Designing a minibinder against a phage tail collar protein

The target, a phage tail collar domain-containing protein from Burkholderiaceae, has this sequence: MAILALSNRAGMPIGVPVPFIGTPDKIPSNFVVAMGQTVLRSDYPTITSFALGSGVVVDDAAWLGSTVHRTKFSRGDGAATIRLPDLRGEAIYGADLGRGVRGAAIGDWLAGDMLPHIHVASTGAAGGHAHTGSTDSQGIHDHGGETGAAGAWNPAPDGFSRLLKPPYVGSITGGDTTNSGSEQAVGSGDSADILPAPDHKHAIPAAGSHFHNFNTSAAPDHDHTVTINSAGGTETRQRGTGYVFIMRVM

The starting binder, 69 residues long, is: LSKRSKRMIKKGKRVIKKVKKNPSKKMNRKLFKIMKILIRLANKEKDPALNMRLNMTSDMVQAEYMKHQ

Here is the predicted structure of the unmutated complex.
């Protein structure tokens, strides 16, 4: 039975999807488009035998119920029909067969996929700003105490304190030999003659070093807007051309 | 061909409705006959829109037929 189905009578083997550059009405009479249609087993015993023995046939409920199976044969109604794979809009690639490149079973449909990637994004420079602040009121103080002493007057290195301008006239009475006498001013001139006092100044001491603490207001939290534009077209696809996939059925 | 395709689509839909109302062994045989005609017409139909409608209708007829197995 399978020998007649696999007989190489000439031309393309049964069940091989073949790219055809032509409209469906130009397909050779022993081929059909693979578009997920049912065909009668009685009309096409050769493709029926191939499909049922292919190892990649599923029940029609499974075929209709999951996209993964749409590119396989189905058993149709189980008795009178089979279903052909739906290859419209599909790319055919080599099955993995345990190589580890693409871990799908033979005839499984795989959705398009994209390698992992990132987008690099940055914000522009933003947020030049200033803080304002003030110190606590400081600075009212006095220096306390007194200036350094100044203005001690000793005009006479001879041991006599004299305010009167020389020459001195008058007598000093013999005074106290026991150091308890009184002394009279003795001047030669008018008693209103008093030596002028020299100019003097009082120094004000330096104040100590000090500092002021201050705080600024807290800055508010803020965000940056990042806009990443959408890129890409309708689908991720390889550049190519669309031929019709056909299968020999007899 | 296109006339027959449109007529058979209409008939297939009508027979489904009749079988749902009054299932019988006779009506199930009618479903099977219509299913075969729709499948064969779809294989011959060159207009893509009618081809799609024929295939959709034959799938509906097959589904109804299988309910009565």
């Amino acid at each position: 039975m399978a020998i007649l189905a696999l007989s190489n009578r000439a031309g393309m083997p049964i069940g091989v999807p073949v790219p055809f550059i032509g409209t469906p009405d130009k397909i050779p009479s022993n081929f059909v488009v693979a578009m997920g249609q049912t065909v009668l087993r009685s009309d096409y015993p050769t493709i029926t035998s191939f499909a049922l023995g292919s190892g990649v046939v599923v029940d029609d409920a499974a075929w209709l119920g999951s996209t993964v199976h749409r590119t396989k044969f189905s058993r149709g109604d189980g008795a009178a029909t089979i279903r052909l794979p739906d290859l419209r809009g599909e790319a055919i690639y080599g099955a993995d067969l345990g190589r580890g490149v693409r871990g799908a079973a033979i005839g499984d449909w795989l959705a398009g996929d994209m390698l992992p990637h990132i987008h690099v994004a940055s914000t522009g420079a933003a947020g030049g700003h200033a803080h304002t602040g003030s110190t606590d009121s400081q600075g009212i103080h006095d220096h306390g105490g007194e200036t350094g002493a100044a203005g001690a007057w000793n005009p006479a290195p001879d041991g006599f304190s004299r305010l009167l301008k020389p020459p001195y006239v008058g007598s000093i009475t013999g005074g106290d030999t026991t150091n308890s006498g009184s002394e009279q001013a003795v001047g030669s001139g008018d008693s209103a003659d008093i030596l002028p006092a020299p100019d003097h100044k009082h120094a004000i001491p330096a104040a100590g070093s000090h500092f002021h603490n201050f705080n600024t207001s807290a800055a508010p939290d803020h965000d940056h807007t990042v806009t990443i534009n959408s890129a890409g077209g309708t689908e991720t696809r390889q550049r190519g051309t669309g031929y019709v996939f056909i299968m020999r059925v007899m | 061909l296109s006339k027959r395709s449109k007529r058979m689509i209409k008939k297939g839909k009508r027979v489904i409705k009749k079988v749902k109302k009054n299932p019988s062994k006779k009506m199930n045989r009618k479903l099977f006959k219509i299913m075969k005609i729709l499948i064969r017409l779809a294989n011959k139909e060159k207009d893509p829109a009618l081809n799609m409608r024929l295939n959709m209708t034959s799938d509906m007829v097959q589904a109804e037929y299988m309910k009565h197995q």

The binder's second and third helices face a site that includes the target's T38, V39 and L40 on a strand, D43 and D60 in helices, loop residues D77 and A80, and strand residues T81 and R83. Every structure and outcome here is computed, with nothing measured experimentally. Each trial alters the running best, and all substitutions are in the binder.

We begin with F to H at position 32, in the second helix, where F32 rests against the target's A80. Does the binder hold on any differently? Yes, it is predicted to hold far better, and H32 is carried forward. Histidine forms a hydrogen bond with the target's D77, suggesting that a compact donor suits this acidic loop better than a nonpolar ring.

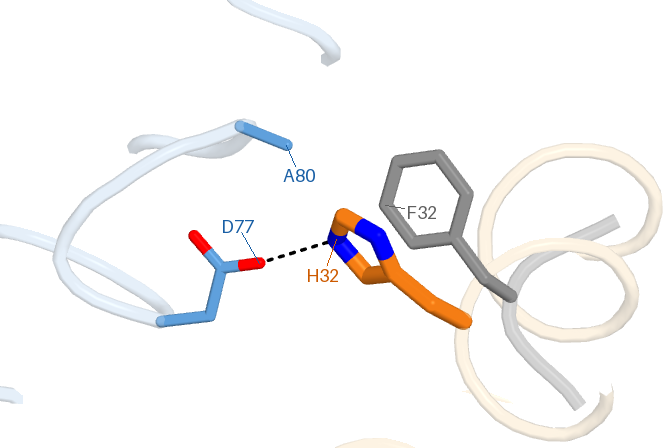
F to H at position 32 near target D77 and A80, with the old side chain gray, the new one orange and target residues blue. In every panel, a dashed line is a polar contact in that particular model; the text goes by what most predictions agree on, which may be fewer bonds.

Next come K to R at positions 3 and 36, and N to Q at position 43. K3 has no lasting contact, K36 lies against target L40, and N43 now only grazes target T38, V39 and Y44. What happens to recognition? Predicted recognition is essentially the same, so the running best stays. R3 remains free, R36 still meets L40, and Q43 reaches a little further without gaining a firm contact.

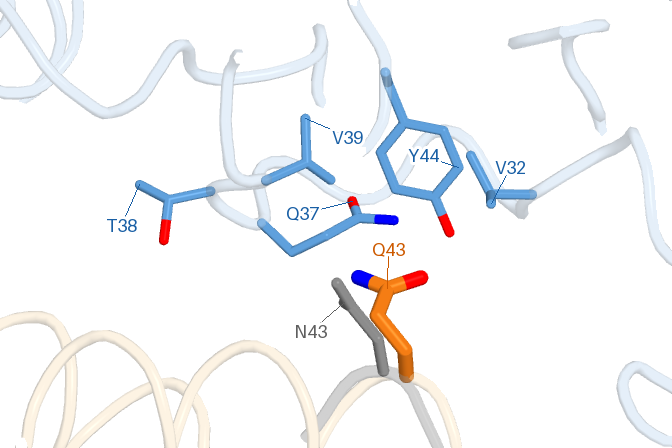
N to Q at position 43, with target V32, Q37, T38, V39 and Y44.

Consider Q to R at position 62, in the third helix. Q62 hydrogen bonds to target D60 and T81 and leans on D77. Gain, loss or wash? A large predicted loss, with no reliable binding pose. Nearby acids might seem to invite arginine, but glutamine's shorter amide, which both donates and accepts hydrogen bonds, probably fits better.

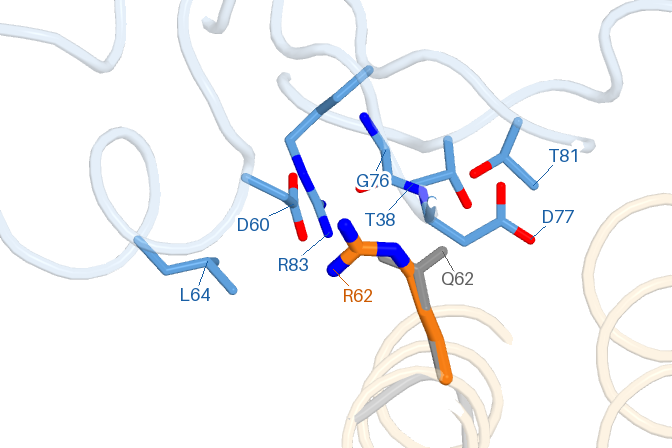
Q to R at position 62, with target D60, D77, T81 and R83.

Now take N to D at positions 43 and 55, with D to F at position 59. N43 skims the target around Y44, N55 brushes Q37, and D59 forms a salt bridge with target R83. Keep, cut or indifferent? Cut, as predicted binding is far worse and the pose is uncertain. Phenylalanine cannot pair with R83, though either new acid could also be responsible.

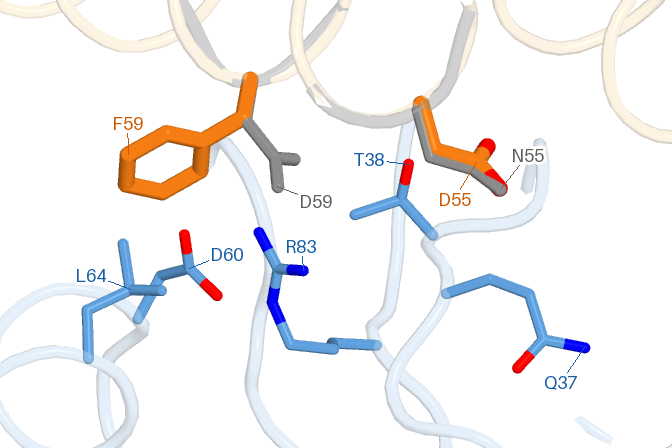
D to F at position 59 and N to D at position 55, with target Q37, T38 and R83.

Imagine changing only K to R at position 6, a first-helix residue with no lasting target contact. How would affinity compare? Predicted affinity is roughly unchanged, and K6 stays. Arginine preserves the charge and likewise finds no partner.

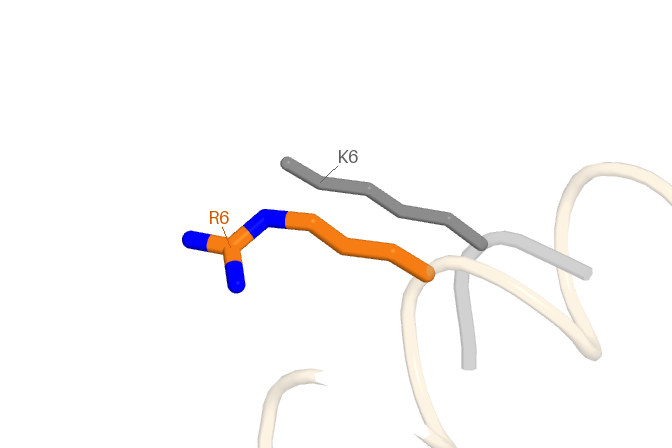
K to R at position 6, with no target residue close enough to draw.

This trial combines I to L at position 39, N to Y at position 51 and D to N at position 59. I39 sits across target T38, V39 and L40, N51 grazes M35, and D59 pairs with R83. How does this look for binding? Poor: predicted binding plainly deteriorates, and the set is dropped. Y51 gains contact with target M35 and a hydrogen bond to Q37, N59 bonds to T38, and the binder's M35 and N43 also gain contacts. Yet L39 touches only target L40 and the salt bridge is gone, losses that may outweigh the additions.

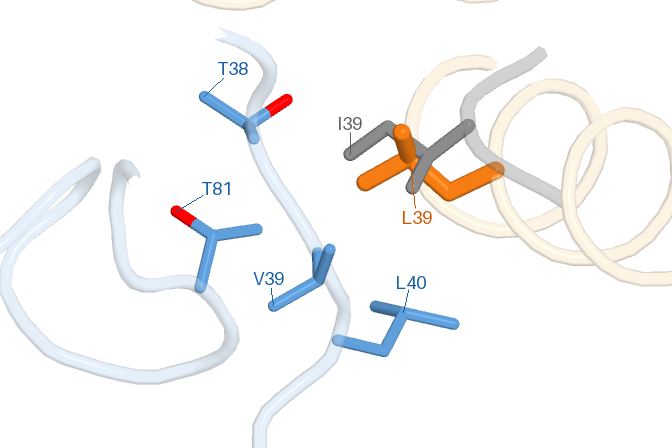
I to L at position 39, with target T38, V39, L40 and T81.

Suppose we make H to K at position 32, K to M at position 36 and D to E at position 59. The old residues meet target D77, L40 and R83, respectively. Does the hold change? Yes, the modelled hold is far weaker, with no dependable pose. Lysine can donate hydrogen bonds and glutamate keeps the charge, so geometry may matter, but no substitution is isolated.

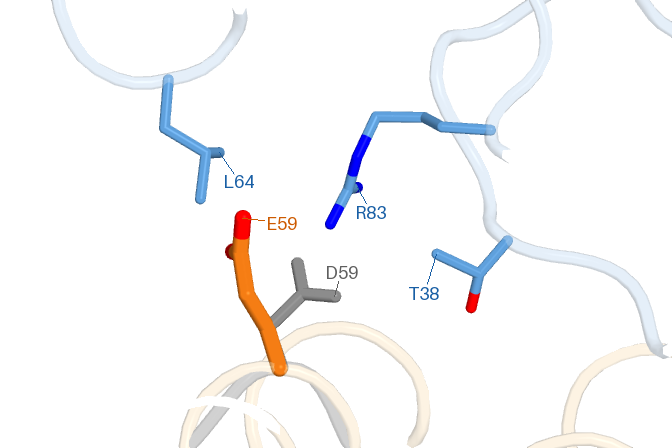
D to E at position 59, with target T38, L64 and R83.

Next are M to F at position 35, D to F at position 59 and Q to H at position 62. The binder's M35 brushes target D77 and T81, D59 pairs with R83, and Q62 bonds to D60 and T81. How does recognition fare? It is predicted to suffer greatly, and the binder finds no settled placement. The rings may crowd this polar patch while disrupting its bonds.

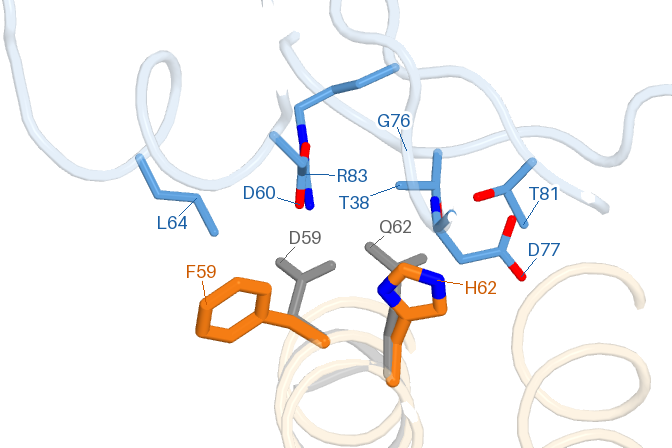
Q to H at position 62 and D to F at position 59, with target D60, D77, T81 and R83.

K to R at position 36 and N to Q at position 43 return, joined by Y to W at position 65. K36 lies on target L40, N43 skims the area around Y44, and Y65 hardly reaches D77. Gain, loss or wash? A clear predicted gain, and all three enter the running best. W65 now rests against D77, while R36 and Q43 behave as before. Since that pair made no difference alongside R3, tryptophan's broader ring is the likeliest contributor, though it is not tested alone.

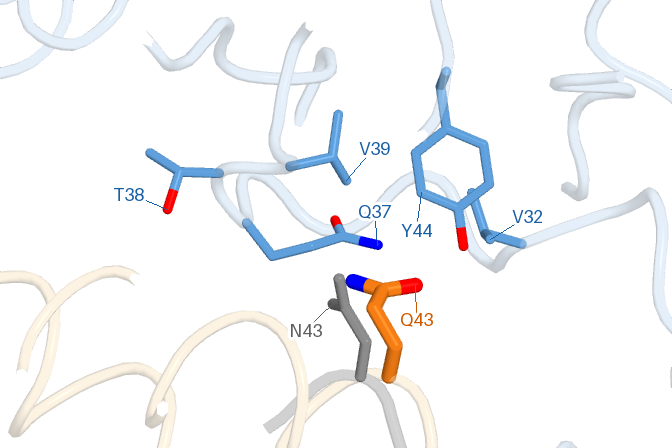
N to Q at position 43, with target V32, Q37, T38, V39 and Y44.

Take H to E at position 32, where histidine bonds to target D77. Keep, cut or indifferent? Cut, because predicted binding falls sharply and no reliable pose emerges. Glutamate probably replaces a hydrogen bond with repulsion between acids.

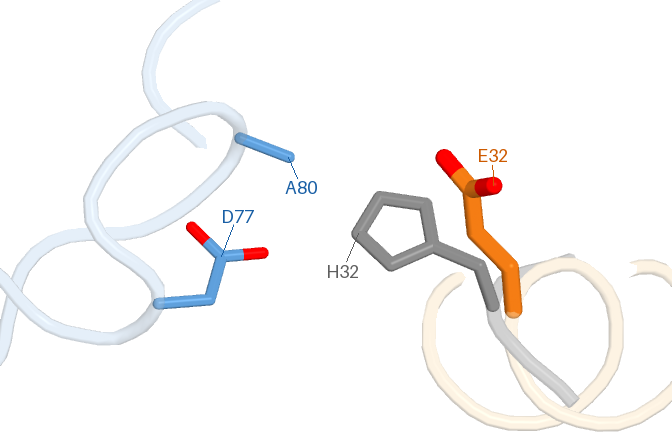
H to E at position 32, with target D77 and A80.

Picture R to Y at position 40, N to Q at position 51 and Q to M at position 62. R40 lies on target L40 and forms a salt bridge with D43, N51 grazes M35, and Q62 contacts D60 and D77. How would affinity compare? Predicted affinity is much lower, with the pose uncertain. Tyrosine lacks arginine's charge and methionine lacks glutamine's amide, and either loss could matter.

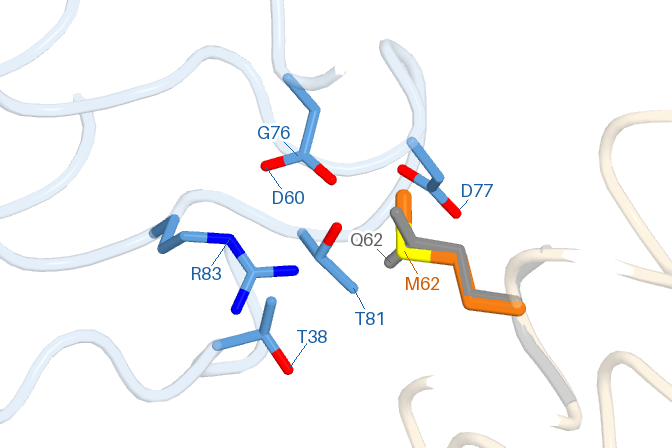
Q to M at position 62, with target D60, D77 and T81.

Here we have Q to G at position 43, S to K at position 58 and Q to Y at position 62. Q43 and S58 lightly touch the target around T38, while Q62 bonds to D60. How does binding look? Far poorer in the prediction, with no trustworthy pose. Glycine can loosen a helix, and the larger side chains may crowd the interface.

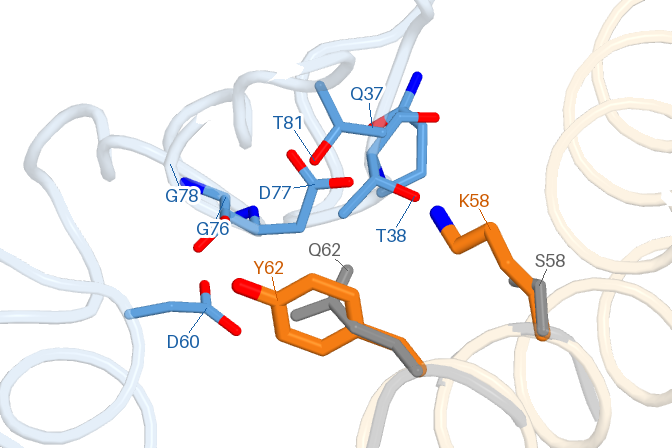
Q to Y at position 62 and S to K at position 58, with target T38, D60, D77 and T81.

Now try K to R at position 10, N to V at position 51 and V to A at position 61. N51 grazes target M35, and the others have no lasting contact. Does the binder hold on differently? Yes, it is predicted to hold plainly better, and all three are carried forward. None of the new residues touches the target steadily, although Q62 gains contact with target G76. The contacts do not really explain this gain.

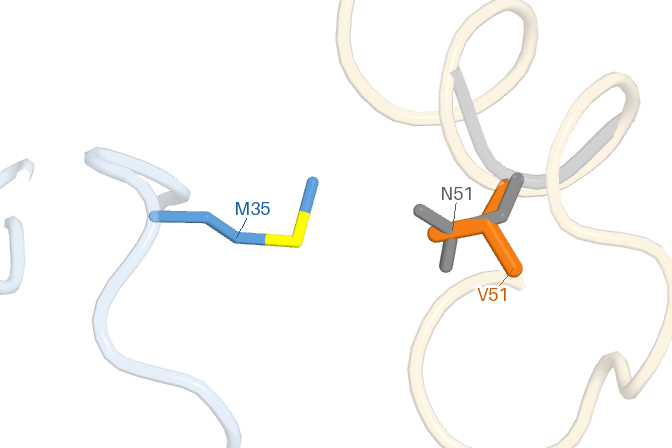
N to V at position 51, with target M35.

Consider I to A at position 39, R to K at position 40 and W to F at position 65. I39 covers target T38 through L40, R40 meets L40 and D43, and W65 rests on D77. What happens to recognition? Predicted recognition drops steeply, leaving no dependable pose. Every side chain shrinks, so lost surface contact is a plausible shared cause.

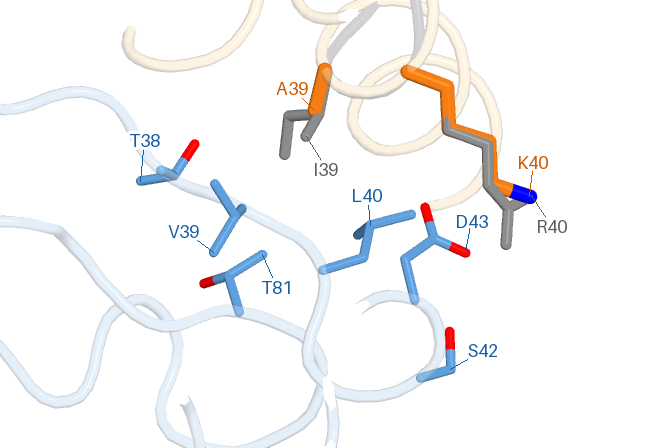
I to A at position 39 and R to K at position 40, with target T38, V39, L40 and D43.

Next come D to H at position 59, Q to D at position 62 and W to F at position 65. D59 pairs with target R83, Q62 bonds to D60 and T81, and W65 leans on D77. Gain, loss or wash? A large predicted loss, with the placement unresolved. Removing the acid beside R83 and adding one near D60 and D77 could both be costly.

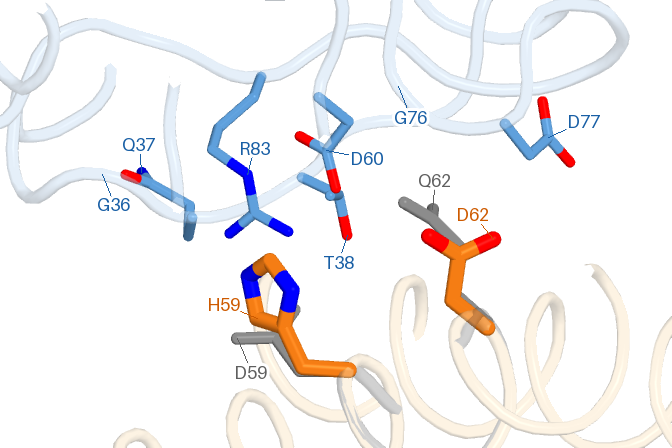
Q to D at position 62 and D to H at position 59, with target D60, D77 and R83.

Take I to N at position 39, R to D at position 40 and M to F at position 66. I39 covers the target strand, R40 pairs with D43, and M66 lies against D77. Keep, cut or indifferent? Cut, since modelled binding is far worse and lacks a reliable pose. Reversing the charge opposite D43 is one suspect, and losing isoleucine's nonpolar surface is another.

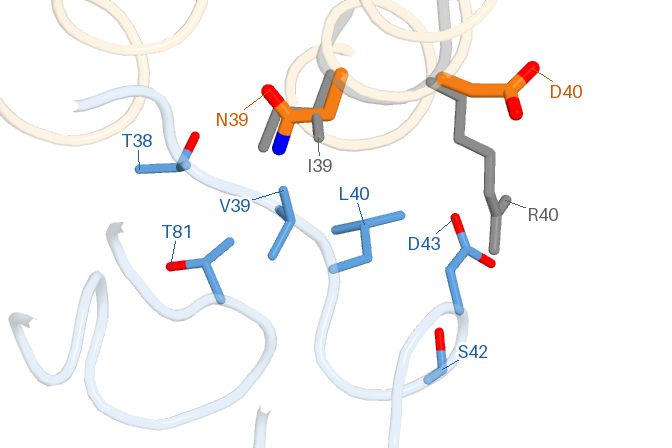
I to N at position 39 and R to D at position 40, with target T38, V39, L40 and D43.

Imagine only N to D at position 55, where asparagine brushes target M35 and Q37. How would affinity compare? Predicted affinity is far lower, and the pose becomes uncertain. Such light contacts do not explain this, though a charge may be costly to bury here. This substitution might also account for the earlier loss in which it took part.

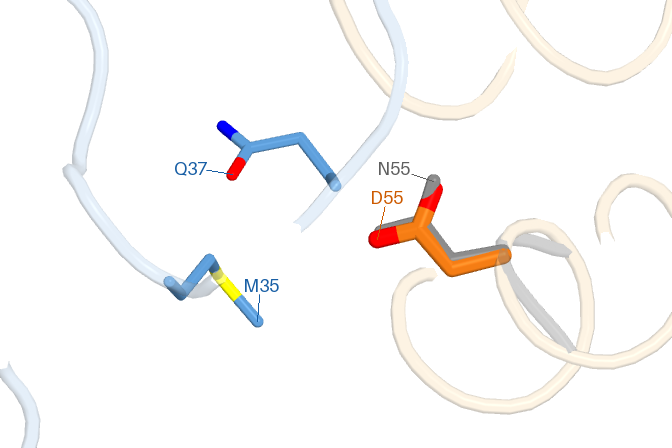
N to D at position 55, with target M35 and Q37.

Consider R to L at position 40, where arginine lies on target L40 and pairs with D43. How does this look for binding? Poor, with a large predicted decline. Leucine only grazes D43 and loses the contact with target L40, suggesting that both arginine's reach and its charge matter.

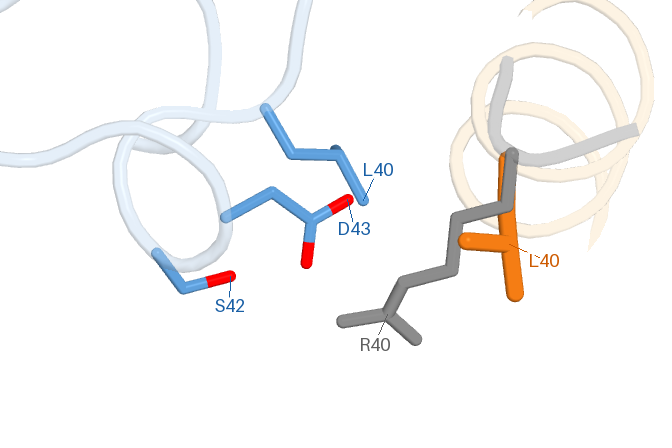
R to L at position 40, with target L40, S42 and D43.

The best design overall carries R10, H32, R36, Q43, V51, A61 and W65. It has a confidently modelled interface and is predicted to bind far better than the start.

Its sequence is: LSKRSKRMIRKGKRVIKKVKKNPSKKMNRKLHKIMRILIRLAQKEKDPALVMRLNMTSDMAQAEWMKHQ

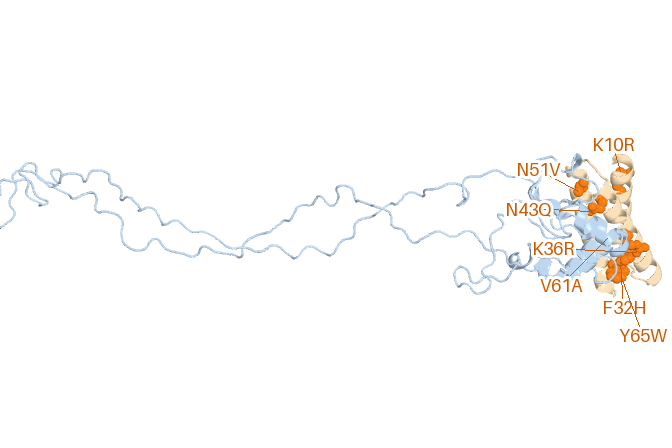
The final complex, with the target pale blue, the binder pale orange and side chains that differ from the start as orange spheres.

The predictions favor a binder that meets the target's D77 loop with a hydrogen-bonding histidine at position 32, a broad tryptophan at 65 and methionine at 66. Glutamine at 62 supplies a neutral amide for target D60 and T81. Along the target strand, branched I39 covers T38 through L40, R36 rests on L40, and long, positive R40 reaches D43, while acidic D59 pairs with target R83.

Single substitutions support H32, R40, Q62 and N55 most directly, whereas evidence for I39, D59, W65 and M66 comes from contacts and combined changes. The predictions argue against acids at 32 or 55, a short nonpolar residue at 40, and every replacement tried at 62. They also caution against trading the strand contacts and the R83 salt bridge for new contacts elsewhere.